# Reading a nanobody interface on an addiction module antidote protein

The starting design is a nanobody with no position on its target that can be modelled with confidence. That target is an addiction module antidote protein from Alphaproteobacteria.

Target sequence: MQSSELIHQLTDQPLVRDLSVEAAQAVLALRYCILCRRGERDPMPELERRWGNILAARRYRLVVEAIGHMWPEPFAVAPPCCPRVSFDEALLAAIVGAASRRDRVHFDWLTAEMLGSDAREMLFVALENFIRARAPRRV

Starting nanobody: QVQLQESGGGLVQPGGSLRLSCAASGSISGISIEGWYRQAPGKQRELVAAIIAGELTNYADSVKGRFTISRDNAKNTVYLQMNSLKPEDTAVYYCTALKYRASDPYWGQGTQVTVSS

Predicted starting complex, target first:
Amino acid sequence: MQSSELIHQLTDQPLVRDLSVEAAQAVLALRYCILCRRGERDPMPELERRWGNILAARRYRLVVEAIGHMWPEPFAVAPPCCPRVSFDEALLAAIVGAASRRDRVHFDWLTAEMLGSDAREMLFVALENFIRARAPRRV
Amino acid sequence: QVQLQESGGGLVQPGGSLRLSCAASGSISGISIEGWYRQAPGKQRELVAAIIAGELTNYADSVKGRFTISRDNAKNTVYLQMNSLKPEDTAVYYCTALKYRASDPYWGQGTQVTVSS
């Protein structure tokens, strides 16, 4: 079996519906932000609606901007209605998960090939700030 | 270079369980997809399970509900828990790892799993 066929089998599988709610929301919101950029539209009203929280929406936008400035190549997203995640979207889902668990070691492992130490620190903090803003306050 | 070492294969009765391990060493930074393939005699190698970024799992239909892939991030080790084994699960099982945006995966040497009465 050719190497490319094996790679397709290995990479072709995650469905958006199989992600955690938090990860799926982040992936779909990224697709939306990219669509808005292409259409010269402001994504903020929909981001605010998605999380019911303008602070979370603002913090998520900072995550998107951080990825856009720091990633070594354009971050590949799937079409808006695609039921499958792209490889880069699966990576986004995983780093959202790592940040939710405050697992900096796993986050670093996932991103060290793409990002230098300063960029990794900036992105991890941006993710933590977004996740914290999204979570319900505890009394 | 990445080195992948499988262990945990062996002979087991139908309905039994085995746990395969795949330890990664060497220049392991950037590995983003890990998985298990298997190859029975005279058959093509087939995907059994994959784990993306240590989080997202995918399984072949023939093993769903019976096999579980997982990762110990501290040990850089991937596991395949195989329950309710059937004779048709008999194969050499290969661990694989793919770095972010790489075109060629790394492969282990394989470990034999035999399910027989």
């Amino acid at each position: 079996m050719q190497s490319s066929e094996l790679i397709h089998q290995l990479t072709d599988q995650p469905l958006v519906r199989d992600l955690s709610v938090e990860a799926a929301q982040a992936v779909l919101a990224l697709r939306y932000c990219i669509l808005c950029r292409r259409g010269e539209r402001d994504p903020m009203p929909e981001l605010e609606r998605r999380w019911g929280n303008i602070l979370a929406a603002r913090r998520y936008r900072l995550v998107v901007e951080a990825i856009g400035h720091m990633w070594p190549e354009p971050f590949a997203v799937a079409p808006p209605c695609c039921p499958r995640v792209s490889f880069d979207e699966a990576l986004l889902a995983a780093i959202v998960g790592a940040a939710s668990r405050r697992d900096r070691v796993h986050f670093d492992w996932l991103t060290a090939e793409m990002l230098g130490s300063d960029a990794r620190e900036m992105l991890f903090v941006a993710l933590e700030n977004f996740i914290r803003a999204r979570a319900p306050r505890r009394v | 270079q990445v080195q992948l070492q499988e262990s945990g294969g062996g002979l087991v009765q139908p309905g039994g369980s085995l746990r395969l391990s795949c330890a990664a060493s060497g220049s392991i930074s950037g590995i983003s997809i890990e998985g298990w393939y298997r190859q029975a005699p005279g058959k093509q190698r087939e995907l059994v399970a994959a784990i993306i970024a240590g989080e997202l799992t995918n399984y072949a239909d023939s093993v769903k509900g019976r096999f579980t892939i997982s990762r110990d991030n501290a040990k850089n080790t991937v596991y395949l828990q195989m329950n309710s084994l059937k004779p048709e699960d008999t194969a050499v099982y290969y661990c694989t790892a793919l770095k972010y945006r790489a075109s060629d995966p790394y492969w282990g040497q394989g470990t034999q799993v035999t399910v027989s009465s």

Every structure here is modelled, and every verdict on binding is a prediction drawn from those models rather than a measurement. Residues are numbered sequentially along each chain, not by an antibody scheme, and all replacements are in the nanobody.

## S32T and L56F

What comes of S32T in CDR1 with L56F in CDR2? Computed binding goes up, and this candidate becomes the working design.

The nanobody now has a defined pose. Its F56 ring lies against target P14, L19, A90 and A93, a nonpolar patch suited to a broad hydrophobic side chain, while T32 only grazes target L110. The ring looks like the larger contributor, though the two replacements arrive together.

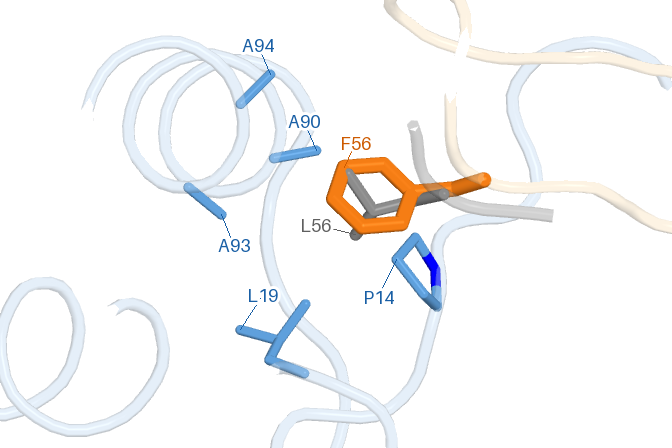
L56F beside target P14, L19, A90, A93 and A94, with the old side chain gray, the new one orange and target residues blue. In every panel, a dashed line is a polar contact in that particular model; the text goes by what most predictions agree on, which may be fewer bonds.

## F56L and S103G

What if F56L restores the leucine while S103G trims CDR3? The candidate underperforms in silico and is set aside.

Leucine still meets target P14, L19 and A90 but no longer reaches A93. Binder position 103 is marginal to the interface with either residue. Poorer coverage of the nonpolar patch is a plausible cause, despite a new backbone hydrogen bond from binder G30 to target W109.

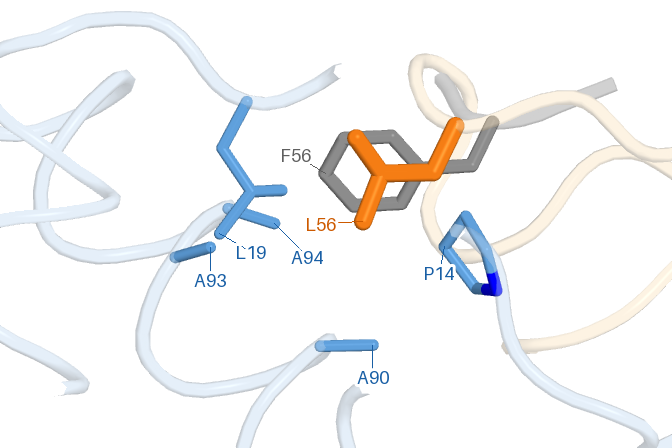
F56L with target P14, L19, A90, A93 and A94.

## E55D and F56L

How does CDR2 respond to E55D alongside F56L? The pair is predicted to be deleterious, and the working design stands.

Binder E55 rests on target A94 and forms a salt bridge with target R101. Aspartate has the same charge but is one carbon shorter, and it holds neither contact. Leucine again misses target A93, so both side chains appear to lack reach.

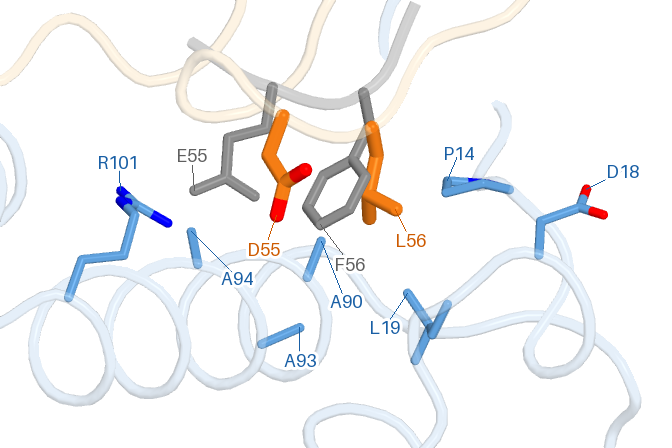
E55D and F56L near target P14, L19, A90, A93, A94 and R101.

## F56L and P105G

And if F56L is paired with P105G in CDR3? Computed binding goes down, and neither is kept.

In the working design, F56 covers its nonpolar patch and P105 leans on target I7. The candidate cannot be placed reliably, so its contacts are unknown. Trading rigid proline for flexible glycine may loosen CDR3 and compound the loss of the aromatic ring.

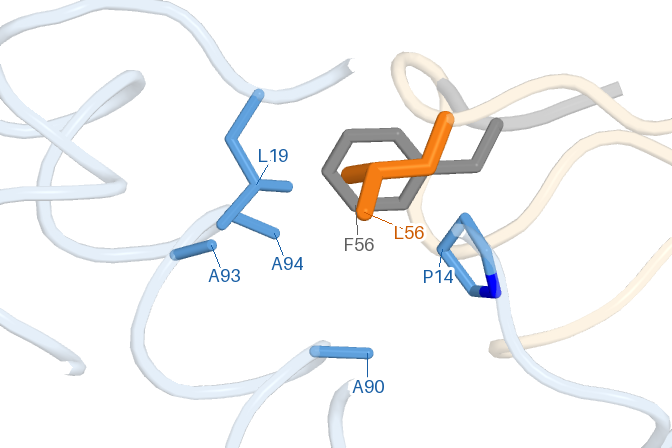
F56L shown with target P14, L19, A90, A93 and A94.

## N58L and S103G

Does N58L in CDR2, joined by S103G, help or hurt? The candidate is expected to be a weaker binder and is dropped.

Binder N58 only skims target Q9 and D12, whereas leucine settles against Q13. Position 103 stays peripheral. Elsewhere, however, binder I33 loses target T11 and binder T96 loses target L10, so the local gain may come at the expense of the hold on the target's N-terminal helix.

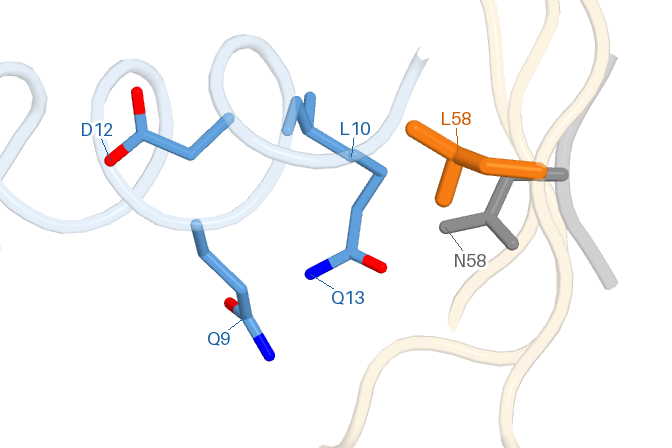
N58L among target Q9, L10, D12 and Q13.

## I31L and K99R

What do I31L in CDR1 and K99R in CDR3 do together? They are predicted to be beneficial, and both enter the working design.

Lysine hardly meets target E113, but arginine, with its long reach and broad charged tip, forms a salt bridge to it. Binder position 31 brushes target W109 before and after. Around it, binder I28 and G30 gain hydrogen bonds to W109 through their backbones and T32 gains contact with it, although S29 loses its hydrogen bond to target E113. The salt bridge and the closer CDR1 could both contribute.

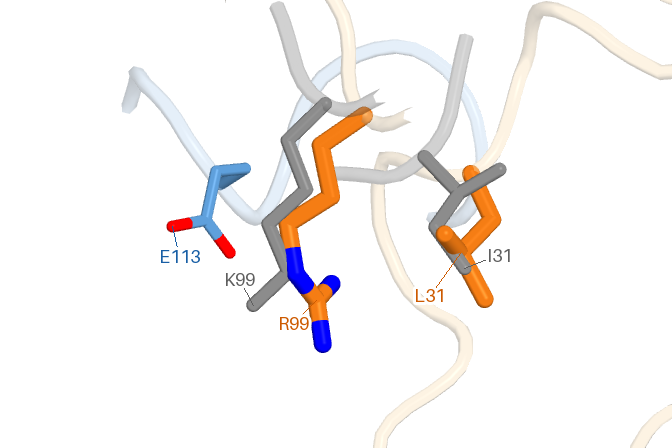
K99R and I31L with target E113.

## N58G and Y100F

Where do N58G and the CDR3 replacement Y100F lead? Computed binding goes down sharply, and the candidate is discarded.

Binder Y100 nestles against target F87, L91 and M114 and hydrogen-bonds to D88. Phenylalanine lacks the hydroxyl, and both the D88 bond and the L91 contact disappear. Position 58 touches the target lightly either way. The missing hydroxyl is the likelier explanation, but glycine could also unsettle CDR2.

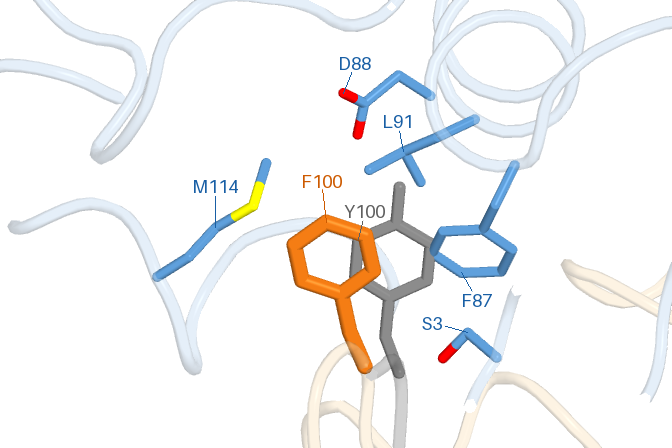
Y100F beside target F87, D88, L91 and M114.

## G30S, I33T and D104N

How about G30S and I33T in CDR1, with D104N in CDR3? This candidate outperforms in silico and takes over as the working design.

Binder S30 keeps glycine's backbone bond to target W109, adds hydrogen bonds to the backbone of W109, L110 and E113, and rests against E113. A small hydroxyl is well suited to the exposed backbone near a helix end. That gain may outweigh the loss at binder position 33, where threonine holds target L10 but gives up T11. Neither D104 nor N104 makes a lasting contact here.

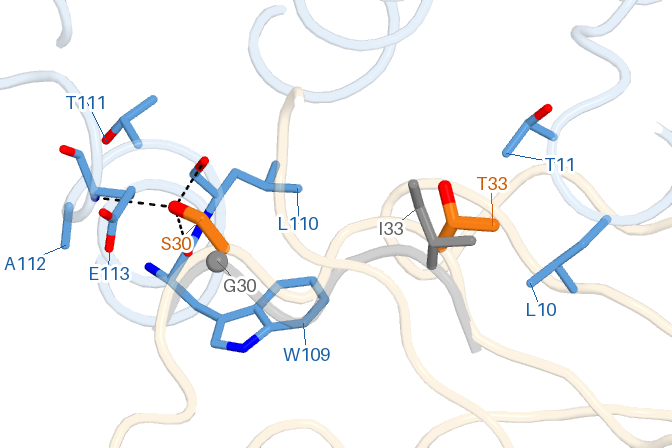
G30S and I33T with target L10, T11, W109, L110 and E113.

## S29T, T32V and I52R

What follows from S29T and T32V in CDR1 plus I52R in CDR2? The set is predicted to be deleterious and is not adopted.

Light touches firm up, with T29 against target A112 and V32 against target L110. Arginine exchanges isoleucine's contact with target Q13 for contact with D12 and a hydrogen bond to its backbone. Binder R101 stops packing against target E73, but overall the contacts do not explain the decline well.

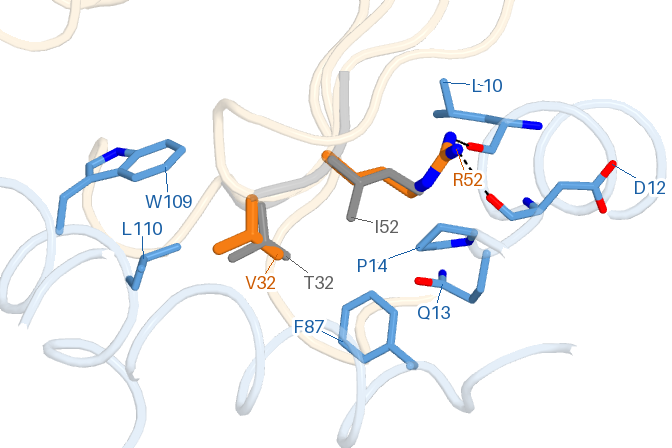
I52R and T32V near target D12, Q13, W109 and L110.

## T32Q, F56G and R99S

What happens with one replacement in each loop, T32Q, F56G and R99S? The candidate is expected to be a far weaker binder, so the working design is unchanged.

No dependable pose emerges. Glycine removes the ring that covers target P14, L19, A90, A93 and A94, serine cannot form the salt bridge to target E113, and glutamine adds bulk near target W109 and L110. Any of these could matter.

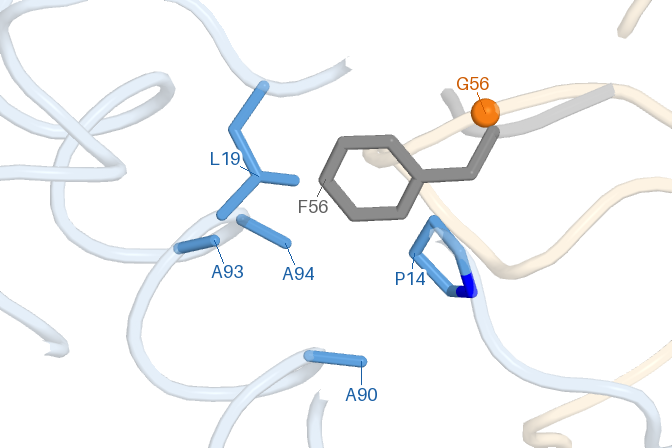
F56G, laid onto the earlier design's pose, with target P14, L19, A90, A93 and A94.

## S30Q, T33V and L98P

How do S30Q and T33V fare with L98P in CDR3? They underperform in silico by a wide margin and are left behind.

Some packing grows: V33 adds target F87 to L10, and P98 meets target S3, L6, I7 and L10, where leucine only grazes I7 and T11. Yet Q30 loses all of serine's hydrogen bonds to the target backbone, and binder I28 and E34 let go of target W109. Glutamine may be too long for this spot, and proline may also strain CDR3.

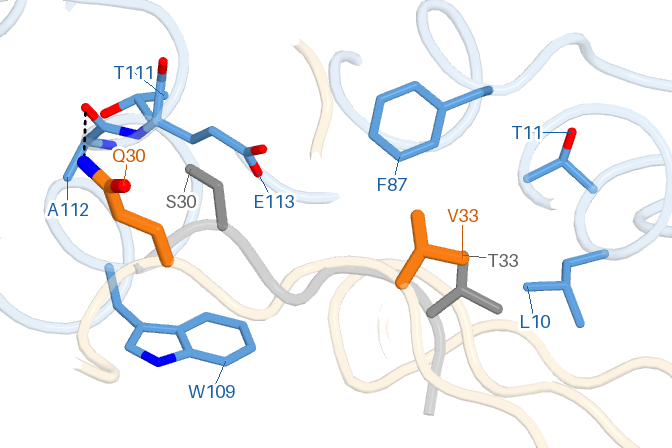
S30Q and T33V with target L10, F87, W109 and E113.

## E55Y, Y100S and S103G

What is the effect of combining E55Y, Y100S and S103G? Computed binding goes down steeply, and none is retained.

In the working design, Y100 hydrogen-bonds to target W71 and D88 and lies against F87, L91 and M114, a span serine is too short to cover. E55Y also removes the charge that pairs with target R101, while S103 has little contact to lose. Since the candidate's placement is uncertain, these explanations rest on the old contacts alone.

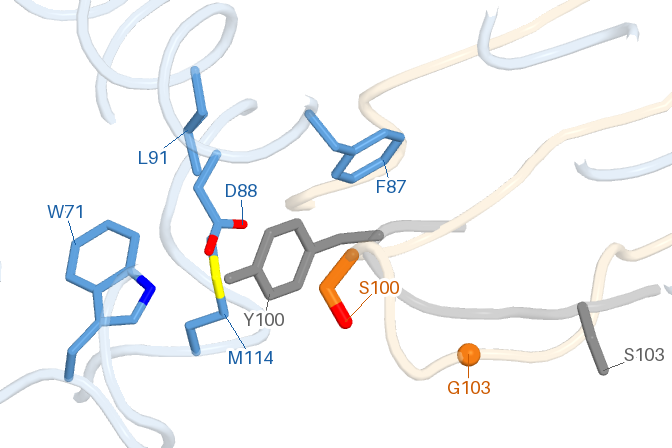
Y100S and S103G with target W71, F87, D88, L91 and M114.

## S29L, T33I and L98F

Which way do S29L, T33I and L98F move the prediction? The candidate is expected to be a stronger binder, and all three are carried forward.

The restored I33 reaches target I7, T11 and F87 as well as L10. F98 lies across target L6, I7 and L10, filling out leucine's glancing contact with that helix, while position 29 stays at the edge. Binder T32 gains packing against target F87 and W109, though I28 and S30 lose some hydrogen bonding. Better burial of the helix's hydrophobic face plausibly outweighs that cost.

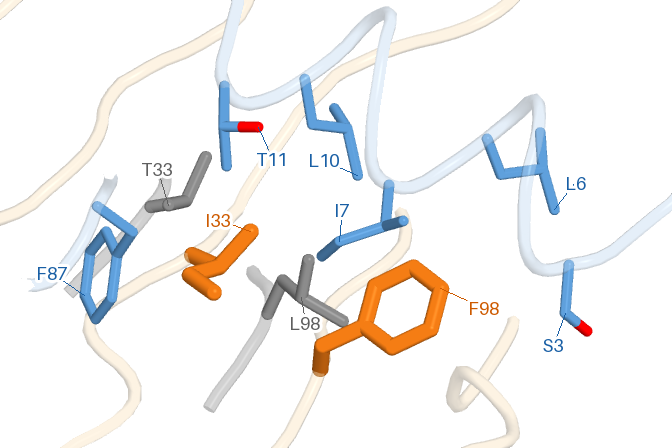
T33I and L98F against target L6, I7, L10, T11 and F87.

## I52G, E55Q and S103A

What do I52G, E55Q and S103A bring? They are predicted to be strongly deleterious, and the working design stays put.

Binder I52 sits against target T11 and F87, E55 against target A94, and S103 just brushes target S3. The candidate has no trustworthy pose. Glycine at 52 may leave a cavity and make CDR2 more flexible, although its share cannot be separated from the others.

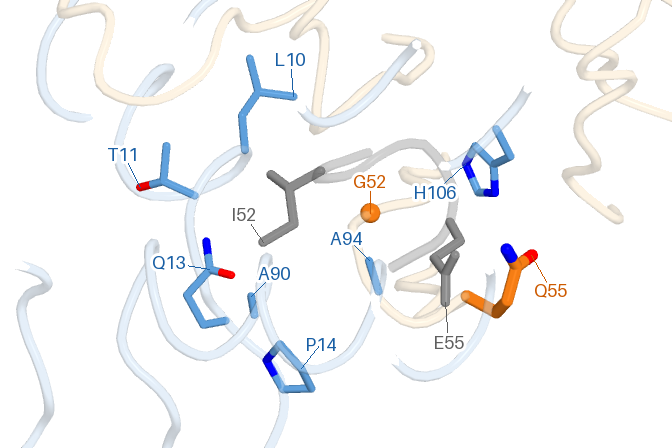
I52G and E55Q near target T11, Q13, P14, A90 and A94.

## L29S, F56L and P105A

How does F56L behave in the company of L29S and P105A? The candidate underperforms greatly in silico and is passed over.

Binder S29 gains a hydrogen bond to target E113, but L56 falls short of target A93 and A105 loses proline's faint contact with target S3 and L6. Binder S30 also loses its hydrogen bond to target W109, and T32 pulls away from target F87 and W109. Every candidate with F56L so far does worse, which points to the ring without isolating it.

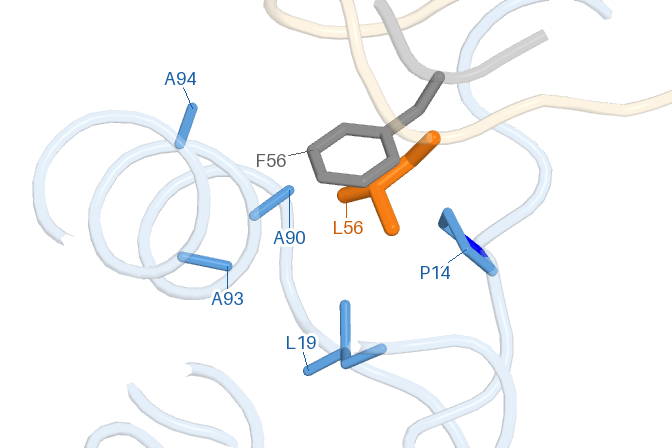
F56L next to target P14, L19, A90, A93 and A94.

## I33P, N58D and R101L

What about I33P, N58D and, in CDR3, R101L? Computed binding goes far down, and they are rejected.

The nanobody's R101 forms salt bridges with target E73 and D88 and a hydrogen bond to the P74 backbone, none of which a leucine side chain can supply. Proline may disrupt the backbone where I33 meets the N-terminal helix, and aspartate puts a charge near target Q13. The model settles on no clear pose, leaving each a possible cause.

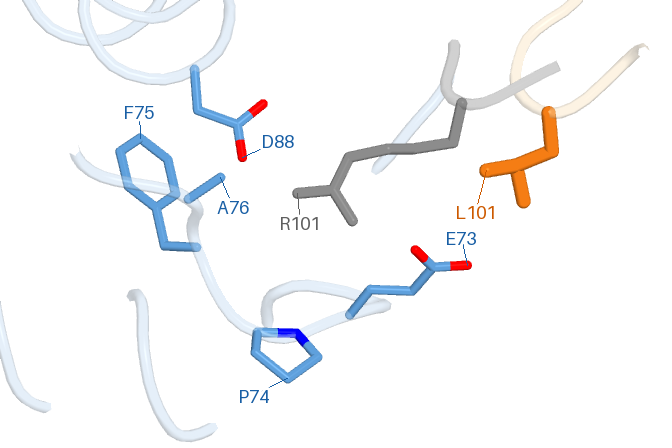
R101L, laid onto the earlier design's pose, with target E73, P74, F75, A76 and D88.

## G35E and F98Y

How does the interface take G35E in CDR1 with F98Y? The result is expected to be a much weaker binder and is not kept.

Tyrosine retains target I7 but loses phenylalanine's contacts with L6 and L10. Binder G35 lightly touches target L10, whereas glutamate skims I7 and T11, and binder I33 loses L10 as well. A charge and a hydroxyl are probably costly to bury against this nonpolar face.

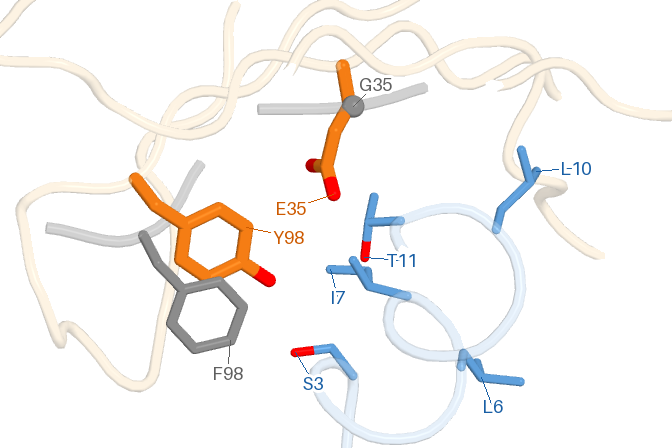
F98Y and G35E along target S3, L6, I7, L10 and T11.

## T96L and F98L

What of two leucines in CDR3, T96L and F98L? The pair is predicted to be highly deleterious, and the working design holds.

Position 96 contacts target L10 with either side chain, but L98 merely grazes target I7, where the ring spans L6, I7 and L10. Binder I33, A50 and I52 also lose contacts along that helix. The pattern suggests that phenylalanine helps seat it, though added bulk at 96 may play a part.

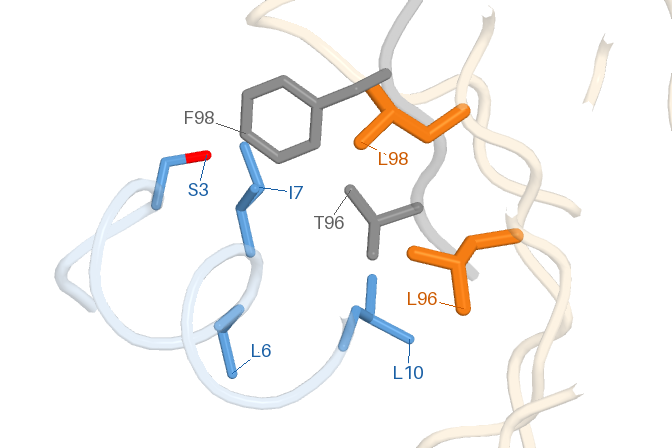
F98L and T96L beside target S3, L6, I7 and L10.

## The resulting design and what the target wants

The best design overall is the candidate that adds S29L, T33I and L98F, and it is expected to be a far stronger binder than the starting nanobody. It has a confidently modelled interface and differs from the start by S29L, G30S, I31L, S32T, L56F, L98F, K99R and D104N, with position 33 back at isoleucine.

Final nanobody: QVQLQESGGGLVQPGGSLRLSCAASGSILSLTIEGWYRQAPGKQRELVAAIIAGEFTNYADSVKGRFTISRDNAKNTVYLQMNSLKPEDTAVYYCTAFRYRASNPYWGQGTQVTVSS

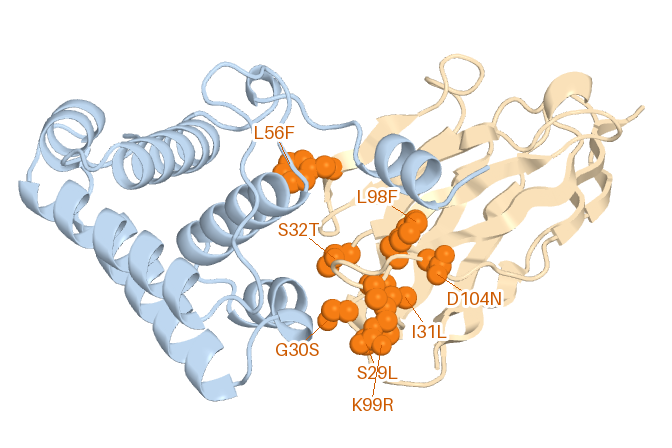
The whole final complex, with the target pale blue, the binder pale orange and side chains that differ from the start as orange spheres.

The predictions favor hydrophobic cover for two target surfaces. The N-terminal helix, around L6, I7, L10 and T11, takes binder I33, I52 and F98, supported by A50, T96 and the framework residues Y37 and W107. The patch of target P14, L19, A90 and A93 is best served by phenylalanine at binder position 56.

They also favor specific polar partners: binder Y100 for target W71 and D88, binder R99 and R101 for the acidic target residues E113, E73 and D88, and a small serine at binder position 30 for the target backbone at W109.

Because replacements always come in groups, the warnings are inferences. The predictions argue against shrinking binder positions 52, 55, 56 or 98, removing the hydroxyl at 100 or the positive charges at 99 and 101, lengthening the side chain at 30, and placing proline at 33 or 98, glutamate at 35 or tyrosine at 98 against the target's hydrophobic helix face.